Side-chain choices in a nanobody modelled against MinC

The starting design was a 123-residue nanobody whose CDR2 and CDR3 loops rested against strands and adjoining loops of the probable septum site-determining protein MinC from Peptostreptococcaceae. Every structure and outcome here reflects a computational prediction of the interface rather than a laboratory measurement.

Target sequence: MSADNETVELKSHNSNFILNIFTDDYKKAIDNIKQKFEKDSLLKDINVINSINAEYLGITDIQMIKDFLKKELNIDYKEKKIIKKNTKEPKKEILKEKIPKVVKADILEDDNYKTKIIKSPLRSGASVSYDGNILVIGDVNAGAELIASGSIIVLGVLRGFANAGAKGDKNAMVIANKIVATQLRIAEFIAIPPKDDKKSYSGVQMALIKEKEIEIQQIN

Starting nanobody: EVQLLESGGGEVQPGGSLRLSCAASGFTLDGIVMSWYRQAPGKQREWVSVIFALDFIEYAESVKGRFTISRDNAKNTLYLQMSSLRAEDTAVYYCAKNDDVIFDKSDDFVGYWGQGTLVTVKP

Predicted starting complex, target first:
Amino acid sequence: MSADNETVELKSHNSNFILNIFTDDYKKAIDNIKQKFEKDSLLKDINVINSINAEYLGITDIQMIKDFLKKELNIDYKEKKIIKKNTKEPKKEILKEKIPKVVKADILEDDNYKTKIIKSPLRSGASVSYDGNILVIGDVNAGAELIASGSIIVLGVLRGFANAGAKGDKNAMVIANKIVATQLRIAEFIAIPPKDDKKSYSGVQMALIKEKEIEIQQIN
Amino acid sequence: EVQLLESGGGEVQPGGSLRLSCAASGFTLDGIVMSWYRQAPGKQREWVSVIFALDFIEYAESVKGRFTISRDNAKNTLYLQMSSLRAEDTAVYYCAKNDDVIFDKSDDFVGYWGQGTLVTVKP
């Protein structure tokens, strides 16, 4: 059993990469980091680390690890506020050692958006406005209105009005299991989806701006 | 410790103007759904106007074009500018803060009310 498997661990969660370091020995940590990135060709495509967790290393050692990552491996450290507390509990995500295949994705940076989660359906006559993303767990009925400066996500059928990117963010999206909204807006663009669609609640539709108009895509 | 303190009510002639103020304390007004309601003698409280988190604004049909809602985040104060006042605008006016980002005209989502300020438009 090689000792390098248990000294350093790289996790991936929602396009964020987390480097976990379990040794109090800086030099051992560096050697294991170098070894892990050399042995796994899938890790060669990683150019950003978003978090470093090193319970047994001091701040100076952590900064030197960040410098090493940039100088020797050409990996930038870009901290994202993904994890809340100072607790060291591991995320539910279980990346036992091996990082899943990492593919460069079309990443939407939303570090500036908080997300408001509404854990109920929205009835006709309800209006929600939030400076950030809105996530609704449930249907949004006709006559309800959602207005967000970021994206709108409905885990259910979106029948009401939805205005994402209300401050002009053209990268904002409207995502729902089914989009049959009375009107969609993303930034300054306006669309009225077709009313006739039936019904796979297991699917996902995504509305976004593409070539100066709102396009609705079915996501399998 | 949320508190809402209305002021600016009084008597006015038909066609006159008043500006109501609602000083907020215990929270920052910016980004909060805020609204005005009114209650005429012998009637149920009714919605007048709302300003949403992104400063999107709606008015009751009965006041549209005559009333203007606004806020001054530096003073943490909500305003209702009323003009072309009519006798039917006579009411106690209430400032309201929602508990969350959800608004409904029926006041079901109002978390906090001010004490109200009386506006009287002489017949």

Residues are numbered sequentially along each chain, not by an antibody scheme, and all mutations were in the binder. In CDR2, F52 lay against target S127 and S129, while L54 nestled among target Y130, D131, I147, A148, S149 and K167. In CDR3, V101 and I102 met target V128, and F103 made a backbone-to-backbone hydrogen bond with target S127. Each variant was compared with the baseline, the best design up to that point.

The first variant was F52→Y/L54→V/D100→T. F52 had covered the two target serines, L54 had occupied the patch around target Y130, and D100 had grazed target K116. It ranked far lower. No reliable pose emerged, and the loss could not be assigned to one mutation.

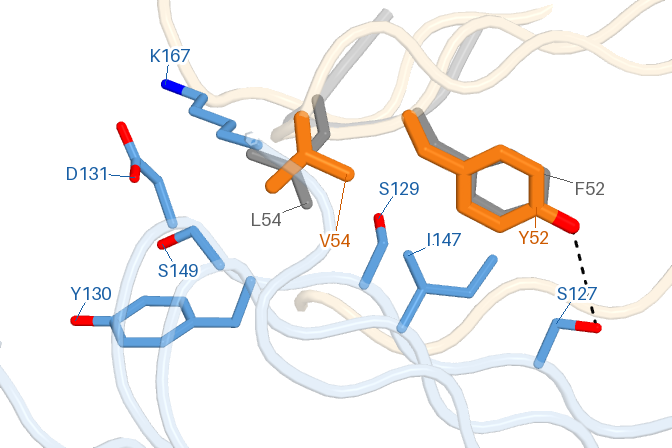
L54→V and F52→Y near target S127, S129, Y130 and I147, with old side chains gray, new ones orange and target residues blue. Throughout, dashed lines are the polar contacts of just the one model drawn; a bond that most other predictions lack is treated as absent in the text.

F52→Y/A53→I/I102→L altered the contacts of F52 with target S127 and S129, A53 with target S129, and I102 with target V128. Predicted affinity was much lower, and the binder's placement became uncertain. Both variants so far shared tyrosine at 52, which cast suspicion on it without isolating it.

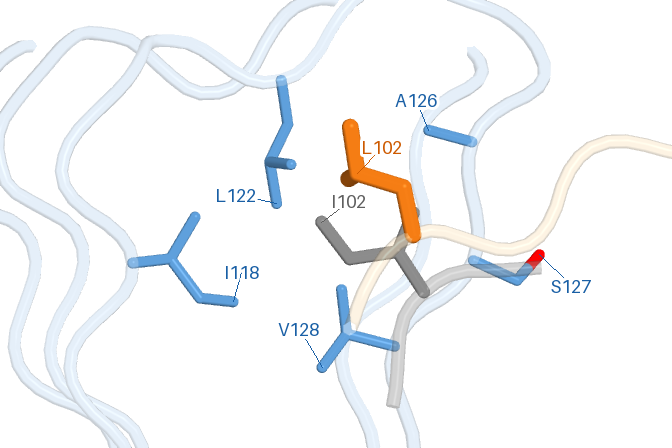
I102→L, overlaid on the earlier design's pose, near target I118, L122 and V128.

V101→W replaced a valine that touched target K116 and V128. This was predicted to be severely damaging. There was no dependable pose to inspect, but the large indole ring was probably too bulky for the space beside the target strands.

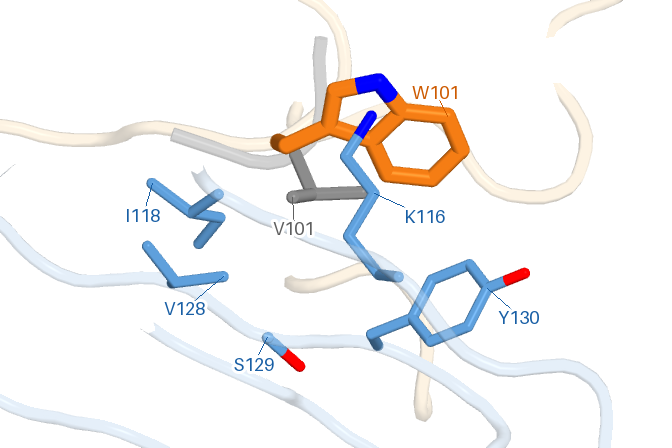
V101→W beside target K116, I118, V128 and Y130.

In L54→K/I102→M, the original leucine had filled the target's Y130 patch and the isoleucine had leaned on target V128. The modelled interaction became much weaker, with no convincing arrangement of the chains. Lysine may have paid for partly burying a charge near target K167, although methionine could also have contributed.

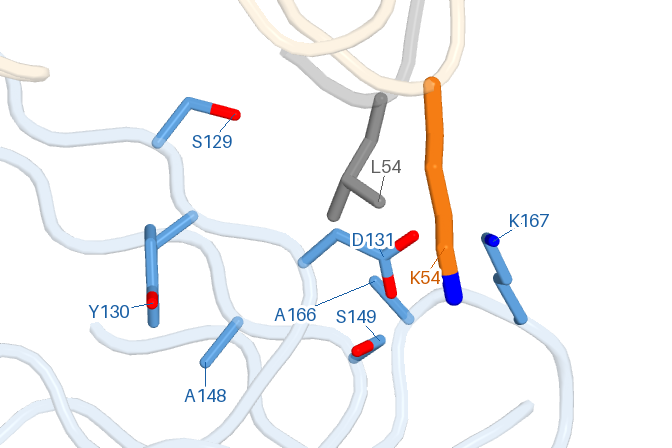
L54→K, placed on the earlier design's pose, among target Y130, D131, S149 and K167.

F52→L/L54→D/F103→D changed the ring over the target serines, the leucine beside target Y130 and the residue whose backbone bonded to target S127. The variant ranked far below the baseline and could not be placed with confidence. Exchanging two hydrophobic side chains for carboxylates plausibly sacrificed packing and made water harder to shed.

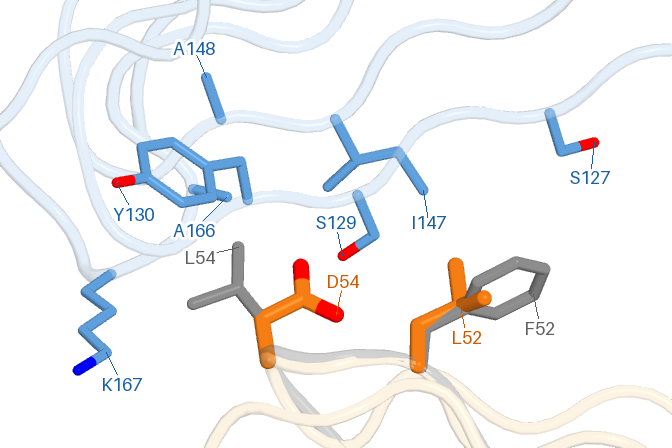
L54→D and F52→L on the earlier design's pose, with target S127, S129, Y130 and K167.

I102→S/F103→L/D104→T lay entirely in CDR3, where I102 had met target V128, F103 had bonded to target S127, and D104 had brushed target G125 and A126. Predicted affinity was far lower, and the pose was unresolved. Leucine can make the same backbone bond as phenylalanine, so lost packing or an altered loop shape seemed possible causes.

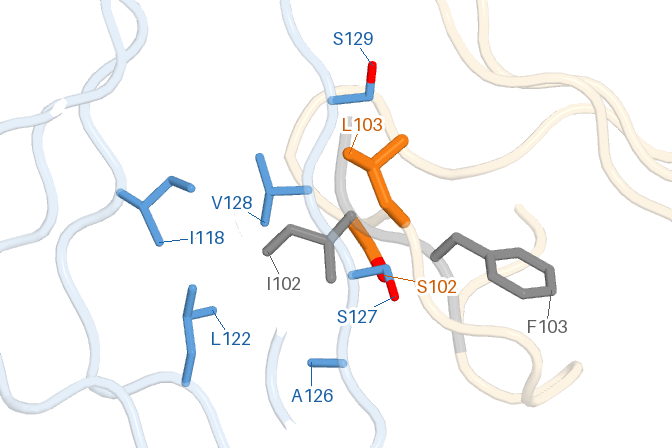
F103→L and I102→S superimposed on the earlier design's pose, near target L122, S127 and V128.

F56→Y added a hydroxyl to a ring that rested on target I147. It ranked lower, and without a trustworthy pose the contacts offered no explanation.

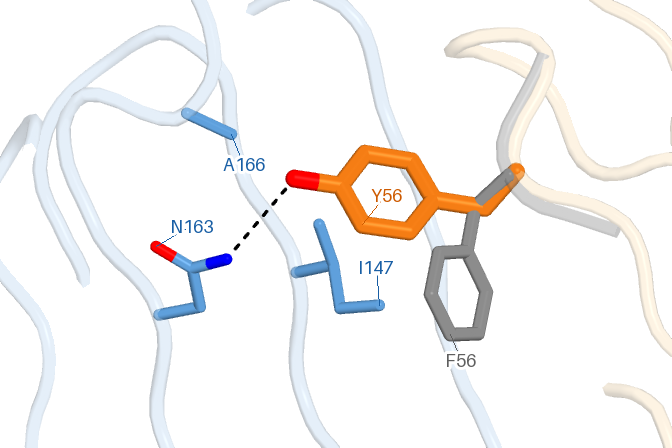
F56→Y with target I147, N163 and A166.

Next came E58→Y/F103→W/D104→S. E58 had sat near the like-charged target E145, F103 had paired with the backbone of target S127, and D104 had skimmed target G125 and A126. The combination was predicted to be damaging and gave no clear binding geometry. Any relief from removing the acid at 58 was apparently outweighed, and the starting design remained the baseline.

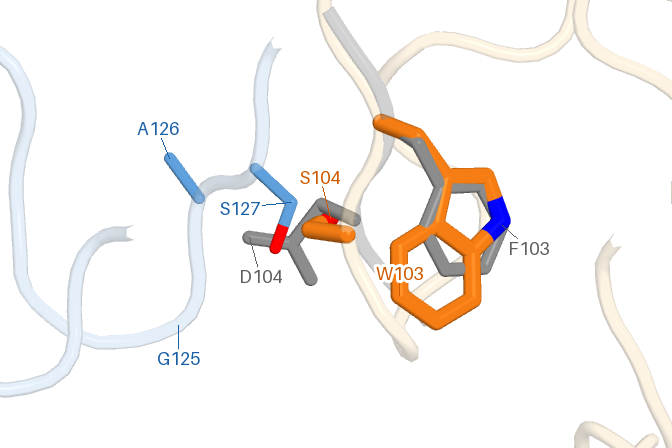
F103→W and D104→S near target G125, A126 and S127.

E58→K reversed the charge of the glutamate next to target E145. The modelled interaction got stronger, and this variant became the baseline. K58 formed a salt bridge with target E145 and a hydrogen bond to target S127, so turning repulsion into attraction was the likely benefit. Elsewhere, binder I102 gained contact with target L122, while A53 lost its packing against target S129 and L54 its contact with target I147.

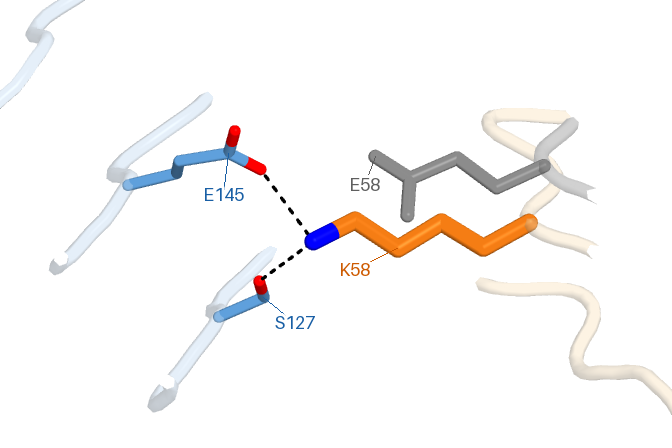
E58→K beside target S127 and E145.

On that background, F52→M/V101→S replaced the ring lying over target S127 and S129 and the valine touching target K116 and V128. The pair was predicted to be advantageous, and both mutations were carried forward. M52 kept both serine contacts, whereas S101 made only glancing ones with target K116 and S127 through Y130. Binder A53 and L54 recovered their lost packing, and I102 left target L122. Flexible methionine may have let CDR2 settle better, but neither mutation was tested alone.

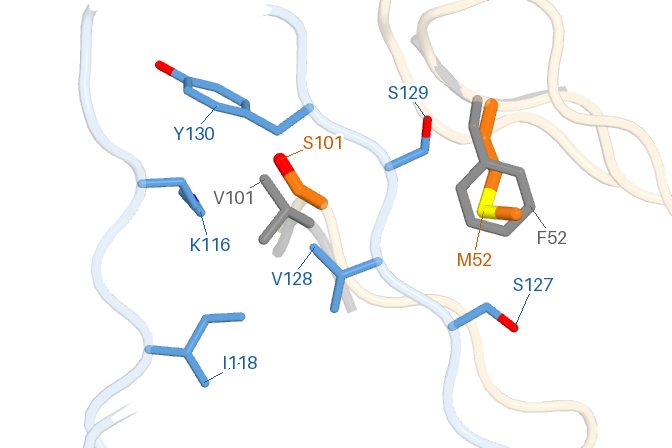
V101→S and F52→M with target K116, S127, V128 and S129.

L54→T shortened the leucine surrounded by target Y130, D131, I147, A148, S149 and K167. Predicted affinity fell sharply, and no credible pose remained. Threonine, polar and branched close to the backbone, probably could not fill this patch. A need for leucine's reach and hydrophobicity would also fit the earlier losses involving valine, lysine and aspartate.

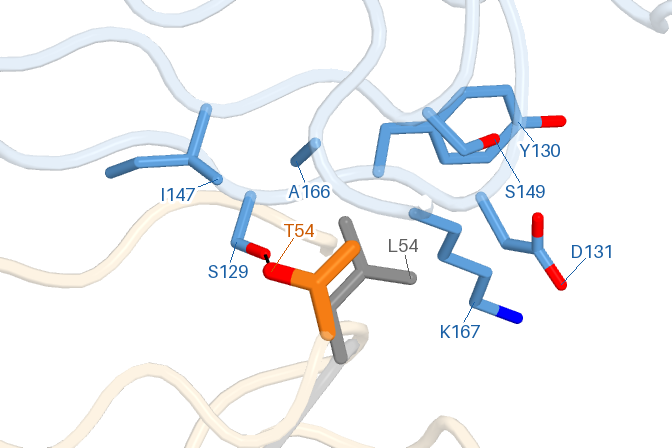
L54→T among target Y130, D131, I147 and K167.

A53→S changed an alanine that lay against target S129 and hydrogen-bonded to it through the backbone. The variant ranked lower. Serine retained both interactions, so the contacts did not account for the decline, though its hydroxyl gained no evident target partner.

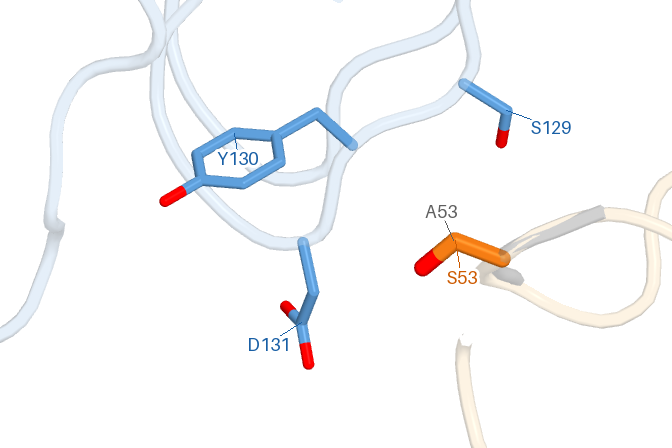
A53→S next to target S129, Y130 and D131.

A53→N/S101→Q replaced that same alanine at target S129, along with the serine lightly touching target K116 and the neighboring strand. This was predicted to be tolerated, ranking about level, and the baseline was kept. N53 preserved alanine's interactions and reached target Y130, while Q101 lay against target K116 and Y130. The added contact may have been offset by the cost of partly burying polar amides.

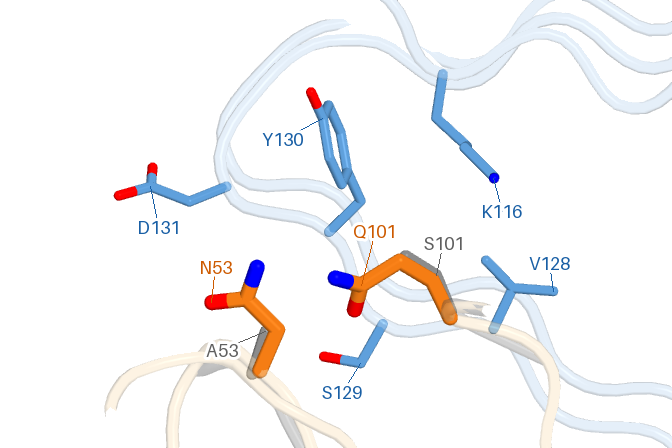
S101→Q and A53→N near target K116, S129 and Y130.

In F56→Y/D100→E/S101→V, the baseline's F56 had touched target S129 and I147, D100 had formed a salt bridge with target K116, and S101 had made only light contacts. Predicted affinity was higher, and all three mutations entered the baseline. Y56 lay against target I147 and E145 and hydrogen-bonded to the latter. The restored V101 again met target K116 and V128, while E100 had no persistent target contact. The new bond and renewed packing may have outweighed the lost salt bridge. Since F56→Y alone had ranked lower in the starting design, its value possibly depended on context, such as K58 now pairing with target E145, or the gain came from its companions.

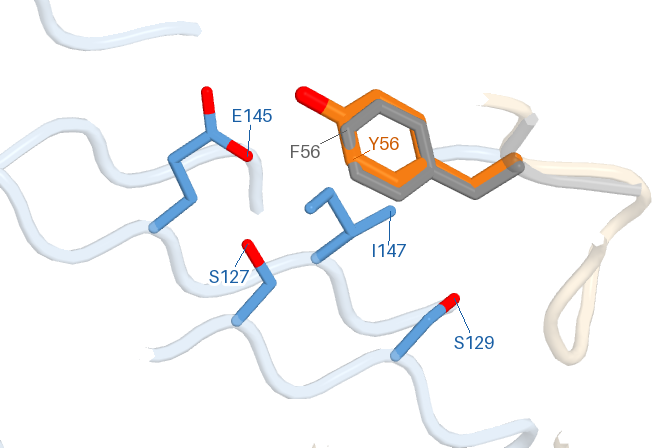
F56→Y with target S127, S129, E145 and I147.

Y56→R/S106→T exchanged the tyrosine engaging target E145 and I147, plus a serine with no lasting target contact. The modelled interaction got far weaker, the pose became unreliable, and the baseline stood. Arginine might have paired with target E145, but it perhaps lost the ring's packing and put too much positive charge near binder K58. An effect of T106 could not be excluded.

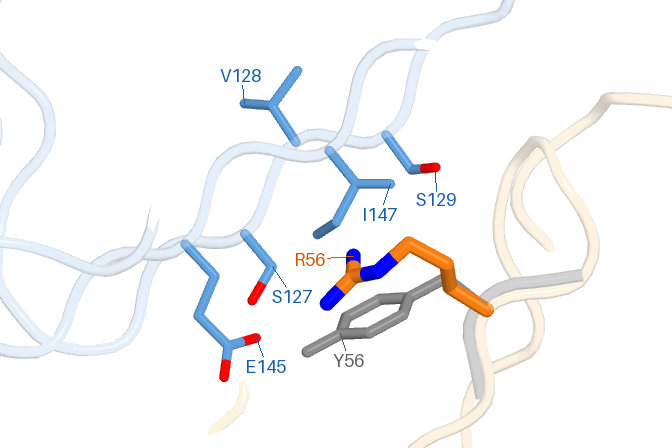
Y56→R, set onto the earlier design's pose, near target S129, E145 and I147.

The best design overall carried F52→M/F56→Y/E58→K/D100→E, with position 101 back at valine. It ranked far higher than the start, and its interface was predicted with confidence.

Final nanobody: EVQLLESGGGEVQPGGSLRLSCAASGFTLDGIVMSWYRQAPGKQREWVSVIMALDYIKYAESVKGRFTISRDNAKNTLYLQMSSLRAEDTAVYYCAKNDEVIFDKSDDFVGYWGQGTLVTVKP

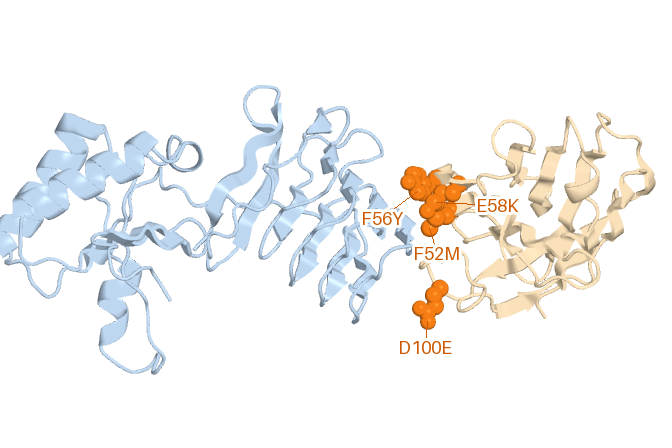
The final complex, with the target pale blue, the binder pale orange and side chains that differ from the start as orange spheres.

The predictions favored a binder whose CDR2 carried much of the interface. That meant leucine at 54 for the patch around target Y130 and I147, and lysine at 58 to complement target E145, the only gain traced to a single mutation. Alanine was preferred over serine at 53. Methionine at 52 over the target serines and an aromatic ring at 56 against target I147 completed this surface, although methionine and tyrosine ranked higher only in combinations.

In CDR3, the favored design kept compact valine at 101 and isoleucine at 102 against target V128, along with the backbone bond from F103 to target S127. Serine and glutamine were also accommodated at 101 alongside other changes, and the best design needed no salt bridge from 100. The predictions argued against shorter, polar or charged residues at 54, tryptophan at 101, an acid at 58 and, less certainly, tyrosine at 52 or arginine at 56.